# Side-chain changes in a minibinder for a 5'-deoxynucleotidase

The starting design is a 65-residue helical minibinder that rests its second and third helices against the target, a 5'-deoxynucleotidase from Heterotrichida. All structures and binding effects described here are computed, and none is measured.

Target sequence: MEVFKFLEFVSRLKHLPRKGWVIKGIESPETVAGHMYRMAMSAFLLPRDMNIQKIIKMALVHDLSESIVGDITPCDKVLPERKRQLEARAMNEILKCVPQWSQEEILSLWEEYENLSSSEALLVKDLDKFDMILQGFEYEKSQKRDLSDFFEGLHIFHTDLIRSWALIVYTEREKYKSSMPSS

Starting design: DDARSADRRWDRRELRRTAMKLLRYLRRKKRRKGGLSKSQQKLLDSLMDFLRDHFGDDDEDFLEQ

Modelled complex:
Amino acid sequence: MEVFKFLEFVSRLKHLPRKGWVIKGIESPETVAGHMYRMAMSAFLLPRDMNIQKIIKMALVHDLSESIVGDITPCDKVLPERKRQLEARAMNEILKCVPQWSQEEILSLWEEYENLSSSEALLVKDLDKFDMILQGFEYEKSQKRDLSDFFEGLHIFHTDLIRSWALIVYTEREKYKSSMPSS
Amino acid sequence: DDARSADRRWDRRELRRTAMKLLRYLRRKKRRKGGLSKSQQKLLDSLMDFLRDHFGDDDEDFLEQ
Repeated sequence: MEVFKFLEFVSRLKHLPRKGWVIKGIESPETVAGHMYRMAMSAFLLPRDMNIQKIIKMALVHDLSESIVGDITPCDKVLPERKRQLEARAMNEILKCVPQWSQEEILSLWEEYENLSSSEALLVKDLDKFDMILQGFEYEKSQKRDLSDFFEGLHIFHTDLIRSWALIVYTEREKYKSSMPSS
Repeated sequence: DDARSADRRWDRRELRRTAMKLLRYLRRKKRRKGGLSKSQQKLLDSLMDFLRDHFGDDDEDFLEQ
């Protein structure tokens, strides 16, 4: 029964829409699980000397607490300390459903991400922001929305590698915007 | 500091080249009738700040070449 309980939390993420897109009125917005999945898949594109396995695992667990607390955004005006408390409590409840060695691994990965305490954590944070701008560009094209608020420039990234990926998105976005002056 | 080792040497050269390429594109577009949108001007400013912070003050001169 604990197997089904854990997978129920994961199922909530499969159906939880990303709140940033909901706020912008995006139709059929991606789910938290979908976002995490593409972040994890992006790790296969990283240089071989990086700890790809750890990066994939961290991406797949970093928003696990949202299965209980939801996707808390700045618009919710929840204090950072309160948000951290809510997320920590949620993680503890979820992790009761997995074997102890999995509890220790998932909790360690999540805390490392929250504290940005390693090169892997900074890369996963960058992949999170990169996936957001890529998804935003895809929505601008498919739903004809102005999502400029999500395109804050290169300073939001910690690593030059992911800045280079972000430059590709910005370049393609400028080409797209140039092809639409009559719209 | 371990976070910074993943994107060192080869990435810096490619990053600068790619950023300069986009900067030149936006500057050419700025000179055209209609100029840049507000969003494009913010991107241009962000690219100039980024290049200055990471590659020094002479990046304006590279646009002339």

On the binder's second helix, Leu15, Thr18, Ala19, Leu22 and Tyr25 follow a helical stretch of the target from Asp160 to Ser178. On the third, Gln40 and Leu43 meet the same stretch, while Phe50 lies against target Leu154 and Arg163. Each trial alters the best design so far and is compared with it.

## 1. What does leucine do in place of Tyr25?

Binder Tyr25 lies against target Glu174 and hydrogen-bonds to target Ser178.

Result: Predicted affinity is higher, and the change is kept. Leucine still touches Glu174 but gives up the hydrogen bond, while binder Lys29 gains contacts with Glu174, including a salt bridge. A compact nonpolar side chain may fit better here.

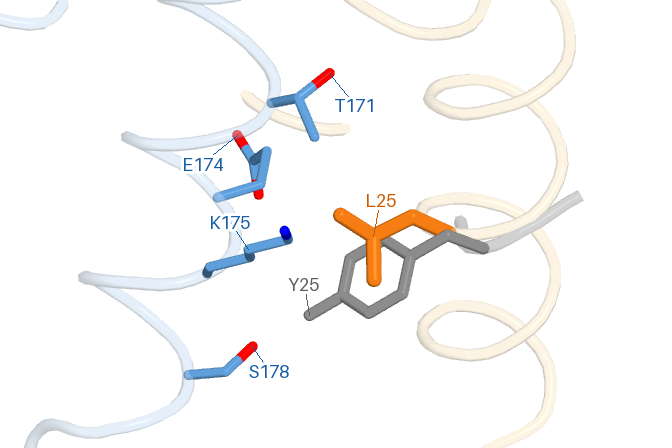
Leucine (orange) in place of Tyr25 (gray), with target Thr171, Glu174, Lys175 and Ser178 (blue). Only one of the repeated predictions is pictured each time, with dashes for its possible hydrogen bonds; the discussion ignores those that don't recur across predictions.

## 2. How does aspartate fare in place of Phe50?

Phe50, on the binder's third helix, rests against target Leu154 and Arg163.

Result: The design is expected to be a much weaker binder, and it cannot be placed reliably on the target. Aspartate could in principle pair with arginine, but a short, charged group is probably a poor substitute for a broad nonpolar ring beside Leu154.

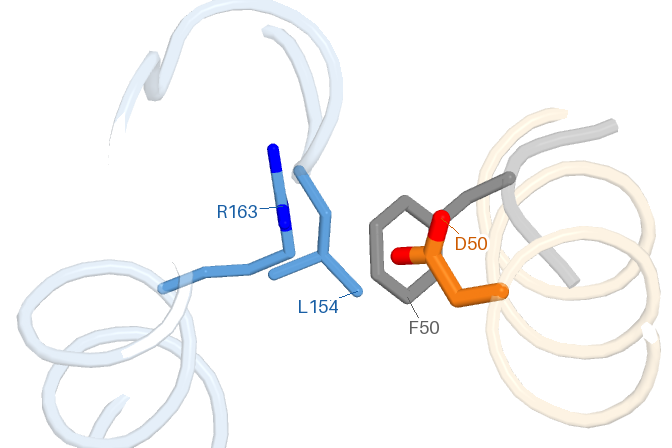
Aspartate in place of Phe50, with target Leu154 and Arg163.

## 3. What follows from lysine in place of Ala19 and methionine in place of Gln40?

Binder Ala19 touches target Leu167, and binder Gln40 hydrogen-bonds to target Glu174.

Result: Predicted affinity is far lower, and how the binder sits becomes uncertain. Lysine may crowd Leu167, and methionine cannot donate glutamine's hydrogen bond, but the two effects cannot be separated.

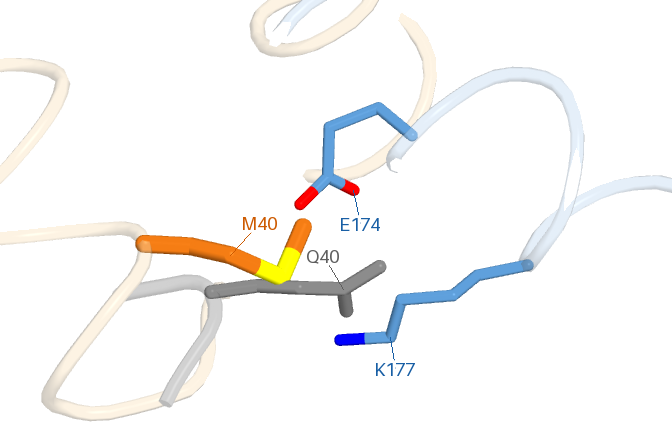
Methionine in place of Gln40, with target Glu174 and Lys177.

## 4. What happens with glutamate in place of Lys29?

Binder Lys29 forms a salt bridge with target Glu174 and hydrogen-bonds to its backbone and to target Ser178.

Result: Predicted affinity is about the same, so lysine stays. Glutamate only grazes Ser178, while binder Leu22 and Leu47 gain contact with target Glu174 and Leu154, respectively. These gains may compensate, or the salt bridge may be worth little.

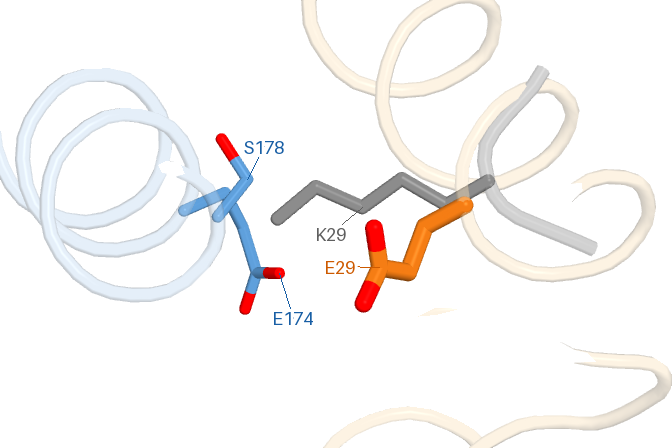
Glutamate in place of Lys29, with target Glu174 and Ser178.

## 5. What comes of leucine in place of Thr18 and arginine in place of Gln40?

Binder Thr18 touches target Leu167, while binder Gln40 offers its hydrogen bond to target Glu174.

Result: This design is expected to be a stronger binder, and both changes are carried forward. Leu18 spans target Ser164, Leu167 and Ile168, and Arg40 forms a salt bridge with Glu174. Wider nonpolar coverage and charge pairing are both plausible causes, though neither change is tested alone.

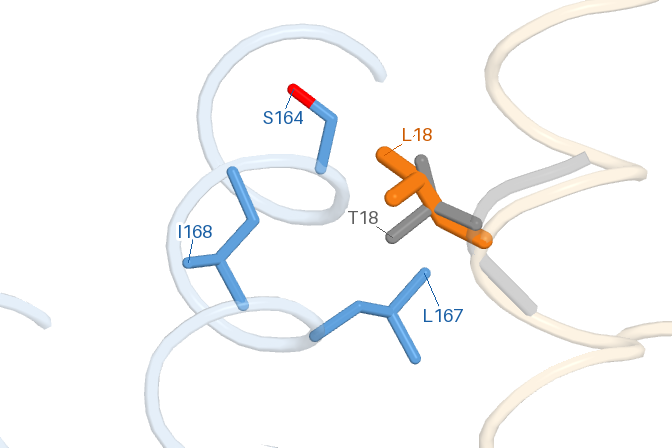
Leucine in place of Thr18, with target Ser164, Leu167 and Ile168.

## 6. How does glutamine do in place of Leu25?

In the best design so far, binder Leu25 lightly brushes target Thr171 and Lys175.

Result: Predicted affinity is much lower, and leucine stays. Glutamine skims those residues and target Glu174, while binder Lys29 loses its salt bridge. That loss is an unlikely explanation, given trial 4. Leucine outperforms both tyrosine and glutamine, suggesting a nonpolar preference, though such light contacts do not explain the size of the drop.

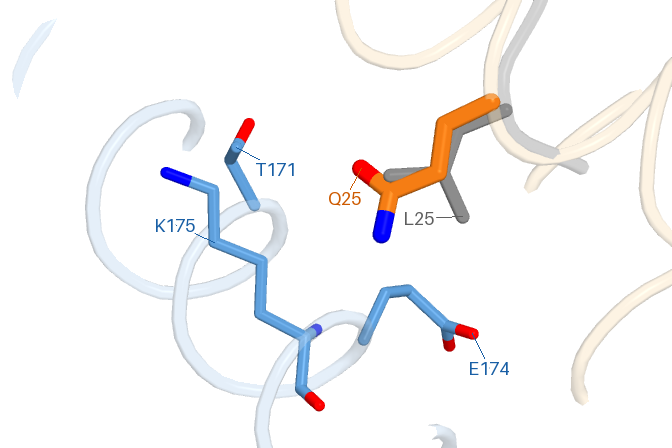
Glutamine in place of Leu25, with target Thr171, Glu174 and Lys175.

## 7. What does glycine do in place of Lys29?

Binder Lys29 still has its salt bridge to target Glu174 and its hydrogen bonds to that residue's backbone and to target Ser178.

Result: Predicted affinity hardly moves, and the change is not kept. Glycine makes no lasting contact with the target. Since both removing the side chain and reversing its charge are tolerated, Lys29 probably contributes little.

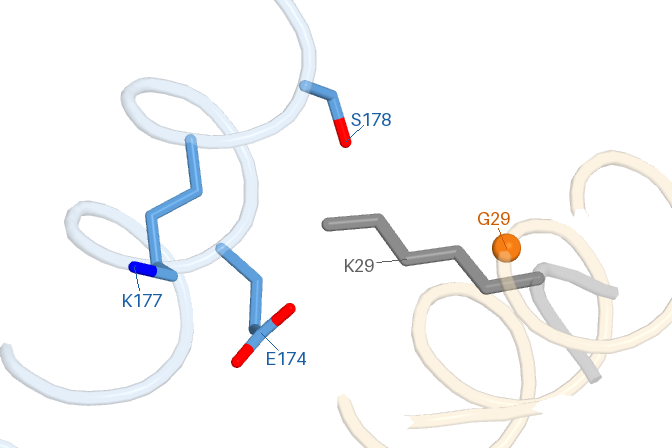
Glycine in place of Lys29, with target Glu174, Lys177 and Ser178.

## 8. What happens with tyrosine in place of Leu43?

Leu43, on the binder's third helix, lies against target Glu152 and Tyr170.

Result: A weaker binder is expected, so leucine remains. Tyrosine keeps the contact with Tyr170 but not with Glu152, and binder Ser46 loses its hydrogen bond to the backbone of target Leu154. The larger ring may push the helix away from this target loop.

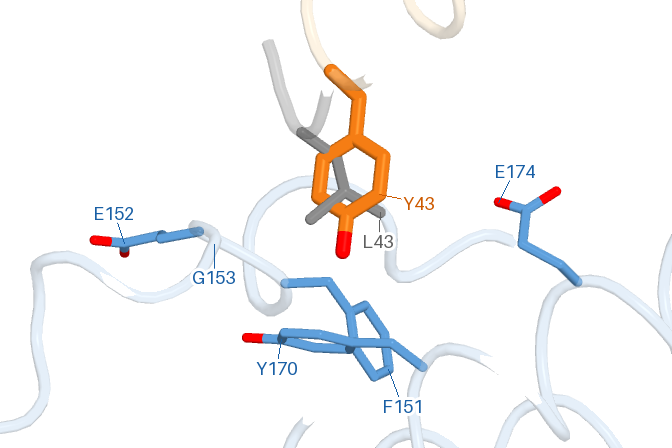
Tyrosine in place of Leu43, with target Phe151, Glu152, Gly153, Tyr170 and Glu174.

## 9. How does isoleucine fare in place of Trp10?

Trp10, in the loop after the binder's first helix, has no consistent contact with the target.

Result: Predicted affinity is higher, making this the best design so far. Isoleucine settles against target Asp160, Leu161 and Ser164. Binder Asp7 also reaches target Thr159 and Asp160, hydrogen-bonding to the latter's backbone. The smaller, branched side chain seems to fit where tryptophan does not, drawing the first helix into the interface.

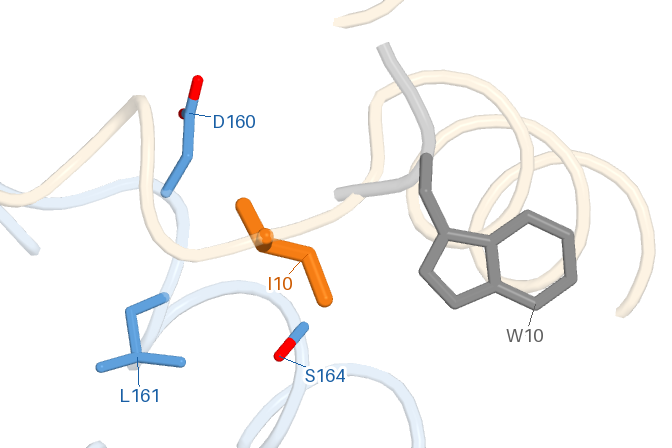
Isoleucine in place of Trp10, with target Asp160, Leu161 and Ser164 and the old binder laid onto the new pose.

## 10. What follows from lysine in place of Ser39?

Binder Ser39 touches target Ser148 and hydrogen-bonds to its backbone.

Result: Predicted affinity is lower, and serine stays. Lysine gains a salt bridge with target Asp149 but loses the backbone bond. Binder Lys42 also loses its salt bridge to target Glu152, and binder Leu43 its backbone hydrogen bond to that residue. The long side chain probably disturbs a close fit along the loop.

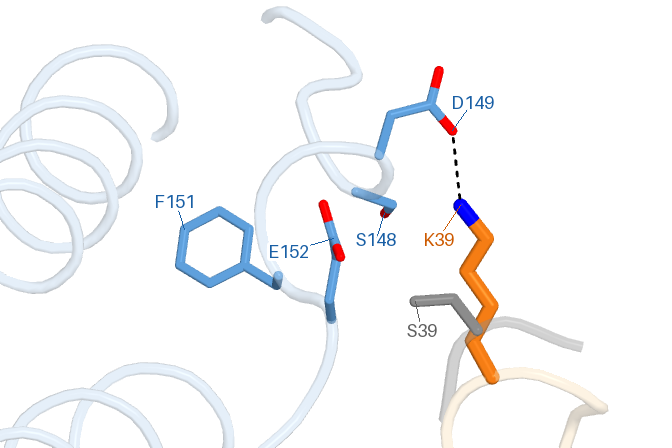
Lysine in place of Ser39, with target Ser148, Asp149, Phe151 and Glu152.

## 11. What comes of phenylalanine in place of Arg9 and asparagine in place of His54?

Binder Arg9 touches target Pro47 and Met50 and forms a salt bridge with target Asp49. Binder His54 hydrogen-bonds to target Asp160.

Result: Predicted affinity is essentially unchanged, and neither change is kept. Phe9 rests on target Pro47 and Leu161, while Asn54 makes no stable contact. New nonpolar contact may offset the lost polar bonds, or those bonds may matter little.

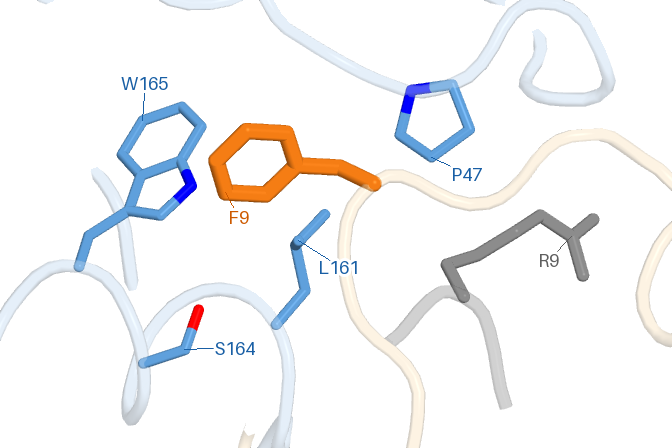
Phenylalanine in place of Arg9, with target Pro47, Leu161, Ser164 and Trp165 and the old binder laid onto the new pose.

## 12. How do alanine in place of Leu15 and isoleucine in place of Phe50 fare?

Binder Leu15 sits against target Asp160 and Ser164, and binder Phe50 against target Leu154 and Arg163.

Result: This design is expected to be a far weaker binder. Ile50 keeps the same partners, but Ala15 only grazes target Ser164 and Leu167. The binder shifts, and its Asp7 leaves target Thr159 and Asp160. Both changes remove nonpolar bulk, so either could be responsible.

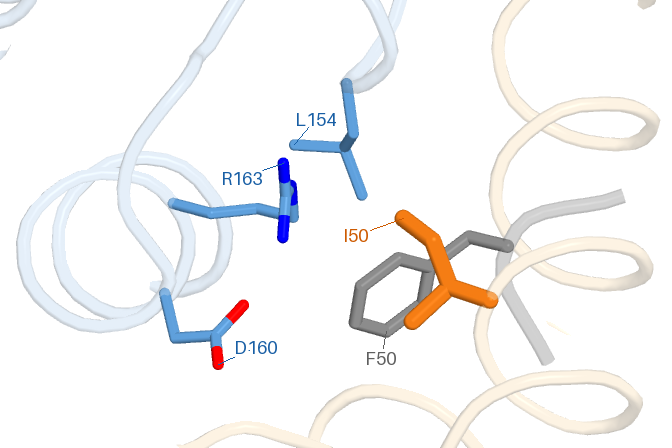
Isoleucine in place of Phe50, with target Leu154, Asp160 and Arg163.

## 13. What happens with asparagine in place of Asp7 and valine in place of Leu15?

Binder Asp7 touches target Thr159 and hydrogen-bonds to the backbone of target Asp160, close to that residue's like charge. Binder Leu15 meets target Asp160 and Ser164.

Result: Predicted affinity is much lower. Asn7 has no persistent contact, Val15 just brushes target Ser164 and Leu167, and binder Leu18 loses touch with Ser164. Shortening Leu15 is common to this trial and the previous one, making it a likely cause, though neither isolates it.

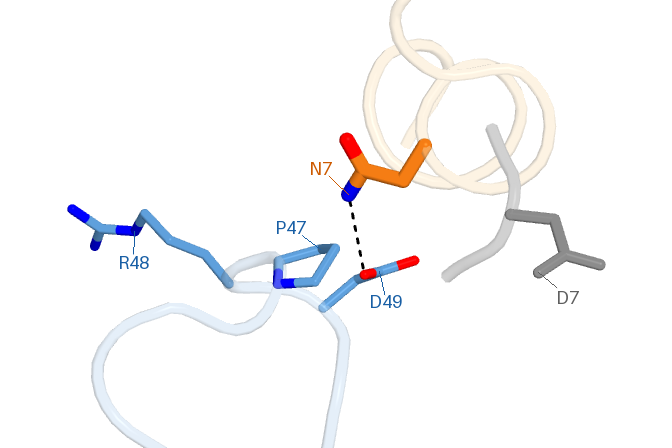
Asparagine in place of Asp7, with target Pro47, Arg48 and Asp49 and the old binder laid onto the new pose.

## 14. What does tyrosine do in place of Leu15?

Leu15, on the binder's second helix, again starts against target Asp160 and Ser164.

Result: The design is expected to be a weaker binder, so leucine stays. Tyrosine hydrogen-bonds to target Asp160 and Arg163 and reaches target Leu167. However, binder Ile10 loses contact with Asp160, and binder Ser39 with target Ser148. Alongside the alanine and valine variants, this suggests a site sized for leucine.

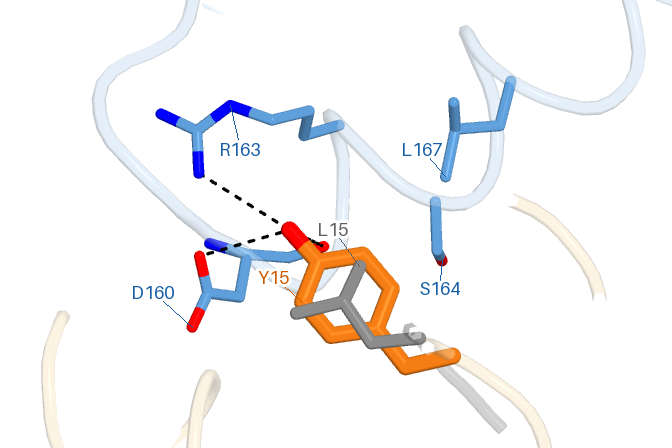
Tyrosine in place of Leu15, with target Asp160, Arg163, Ser164 and Leu167.

## 15. How does glutamate fare in place of Lys21?

Binder Lys21 lies against target Thr171, near the like charge of target Lys175.

Result: Predicted affinity stays about level, and lysine is retained. Glutamate keeps the Thr171 contact and forms a salt bridge with Lys175, while binder Leu43 loses its backbone bond to target Glu152. That loss may cancel the gain, or surrounding water may weaken the charge pairing.

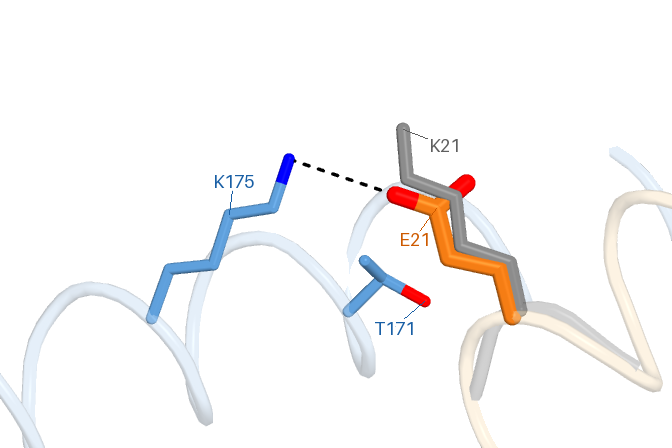
Glutamate in place of Lys21, with target Thr171 and Lys175.

## 16. What follows from glutamine in place of Ala3 and histidine in place of Leu22?

Binder Ala3 has only glancing contact with target Leu122 and His158. Binder Leu22 rests against target Tyr170.

Result: A much weaker binder is expected, with no dependable placement on the target. A polar histidine ring may be a poor replacement for leucine beside Tyr170, but a role for Gln3 cannot be excluded.

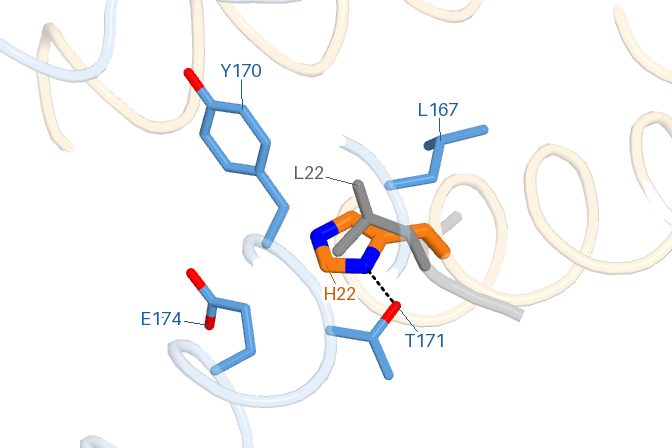
Histidine in place of Leu22, with target Leu167, Tyr170, Thr171 and Glu174.

## 17. What happens with phenylalanine in place of Asp7?

Asp7, on the binder's first helix, touches target Thr159 and Asp160 and hydrogen-bonds to the Asp160 backbone.

Result: Predicted affinity is much the same, and aspartate stays. Phenylalanine keeps only the Thr159 contact, while binder Ala19 gains contact with target Leu167. The hydrogen bond seems dispensable, perhaps because losing it also relieves charge repulsion. This tolerance points further toward Val15 as the cause in trial 13.

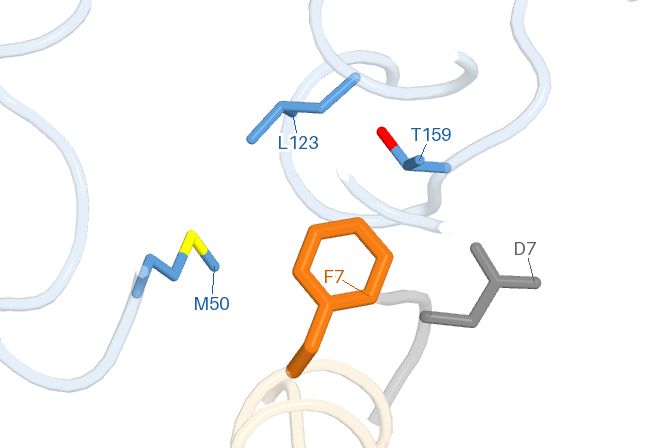
Phenylalanine in place of Asp7, with target Met50, Leu123 and Thr159 and the old binder laid onto the new pose.

## The final design

The best design overall comes from trial 9 and carries Ile10, Leu18, Leu25 and Arg40. Its predicted affinity is much higher than that of the starting design, and its interface is modelled with confidence.

Final design: DDARSADRRIDRRELRRLAMKLLRLLRRKKRRKGGLSKSRQKLLDSLMDFLRDHFGDDDEDFLEQ

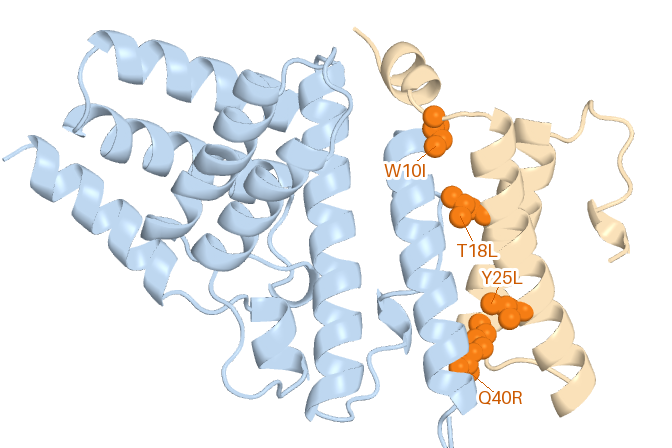
The final complex, with the target pale blue, the binder pale orange and the side chains that differ from the start as orange spheres.

## What this target wants from a binder

The predictions favor medium-sized nonpolar side chains along the target helix from Asp160 to Lys175. On the binder, that means Ile10 by target Leu161, Leu15 by target Ser164 and Leu25 by target Thr171. Leu18 over target Leu167 and Leu22 against target Tyr170 fit the pattern, although their evidence comes from paired changes.

On the binder's third helix, they favor Phe50 against target Leu154 and Arg163, with Ser39 and Leu43 fitting closely along the target's Ser148 to Leu154 stretch. Arg40 opposite target Glu174 is also favored, as tested together with Leu18.

They argue against aspartate at binder position 50, glutamine at 25, lysine at 39, tryptophan at 10, tyrosine at 15, 25 or 43, and probably shorter side chains at 15. Binder positions 7, 21 and 29 tolerate very different chemistry. Added salt bridges or hydrogen bonds do not by themselves raise predicted affinity, and tend to accompany a decline when neighboring contacts are disrupted.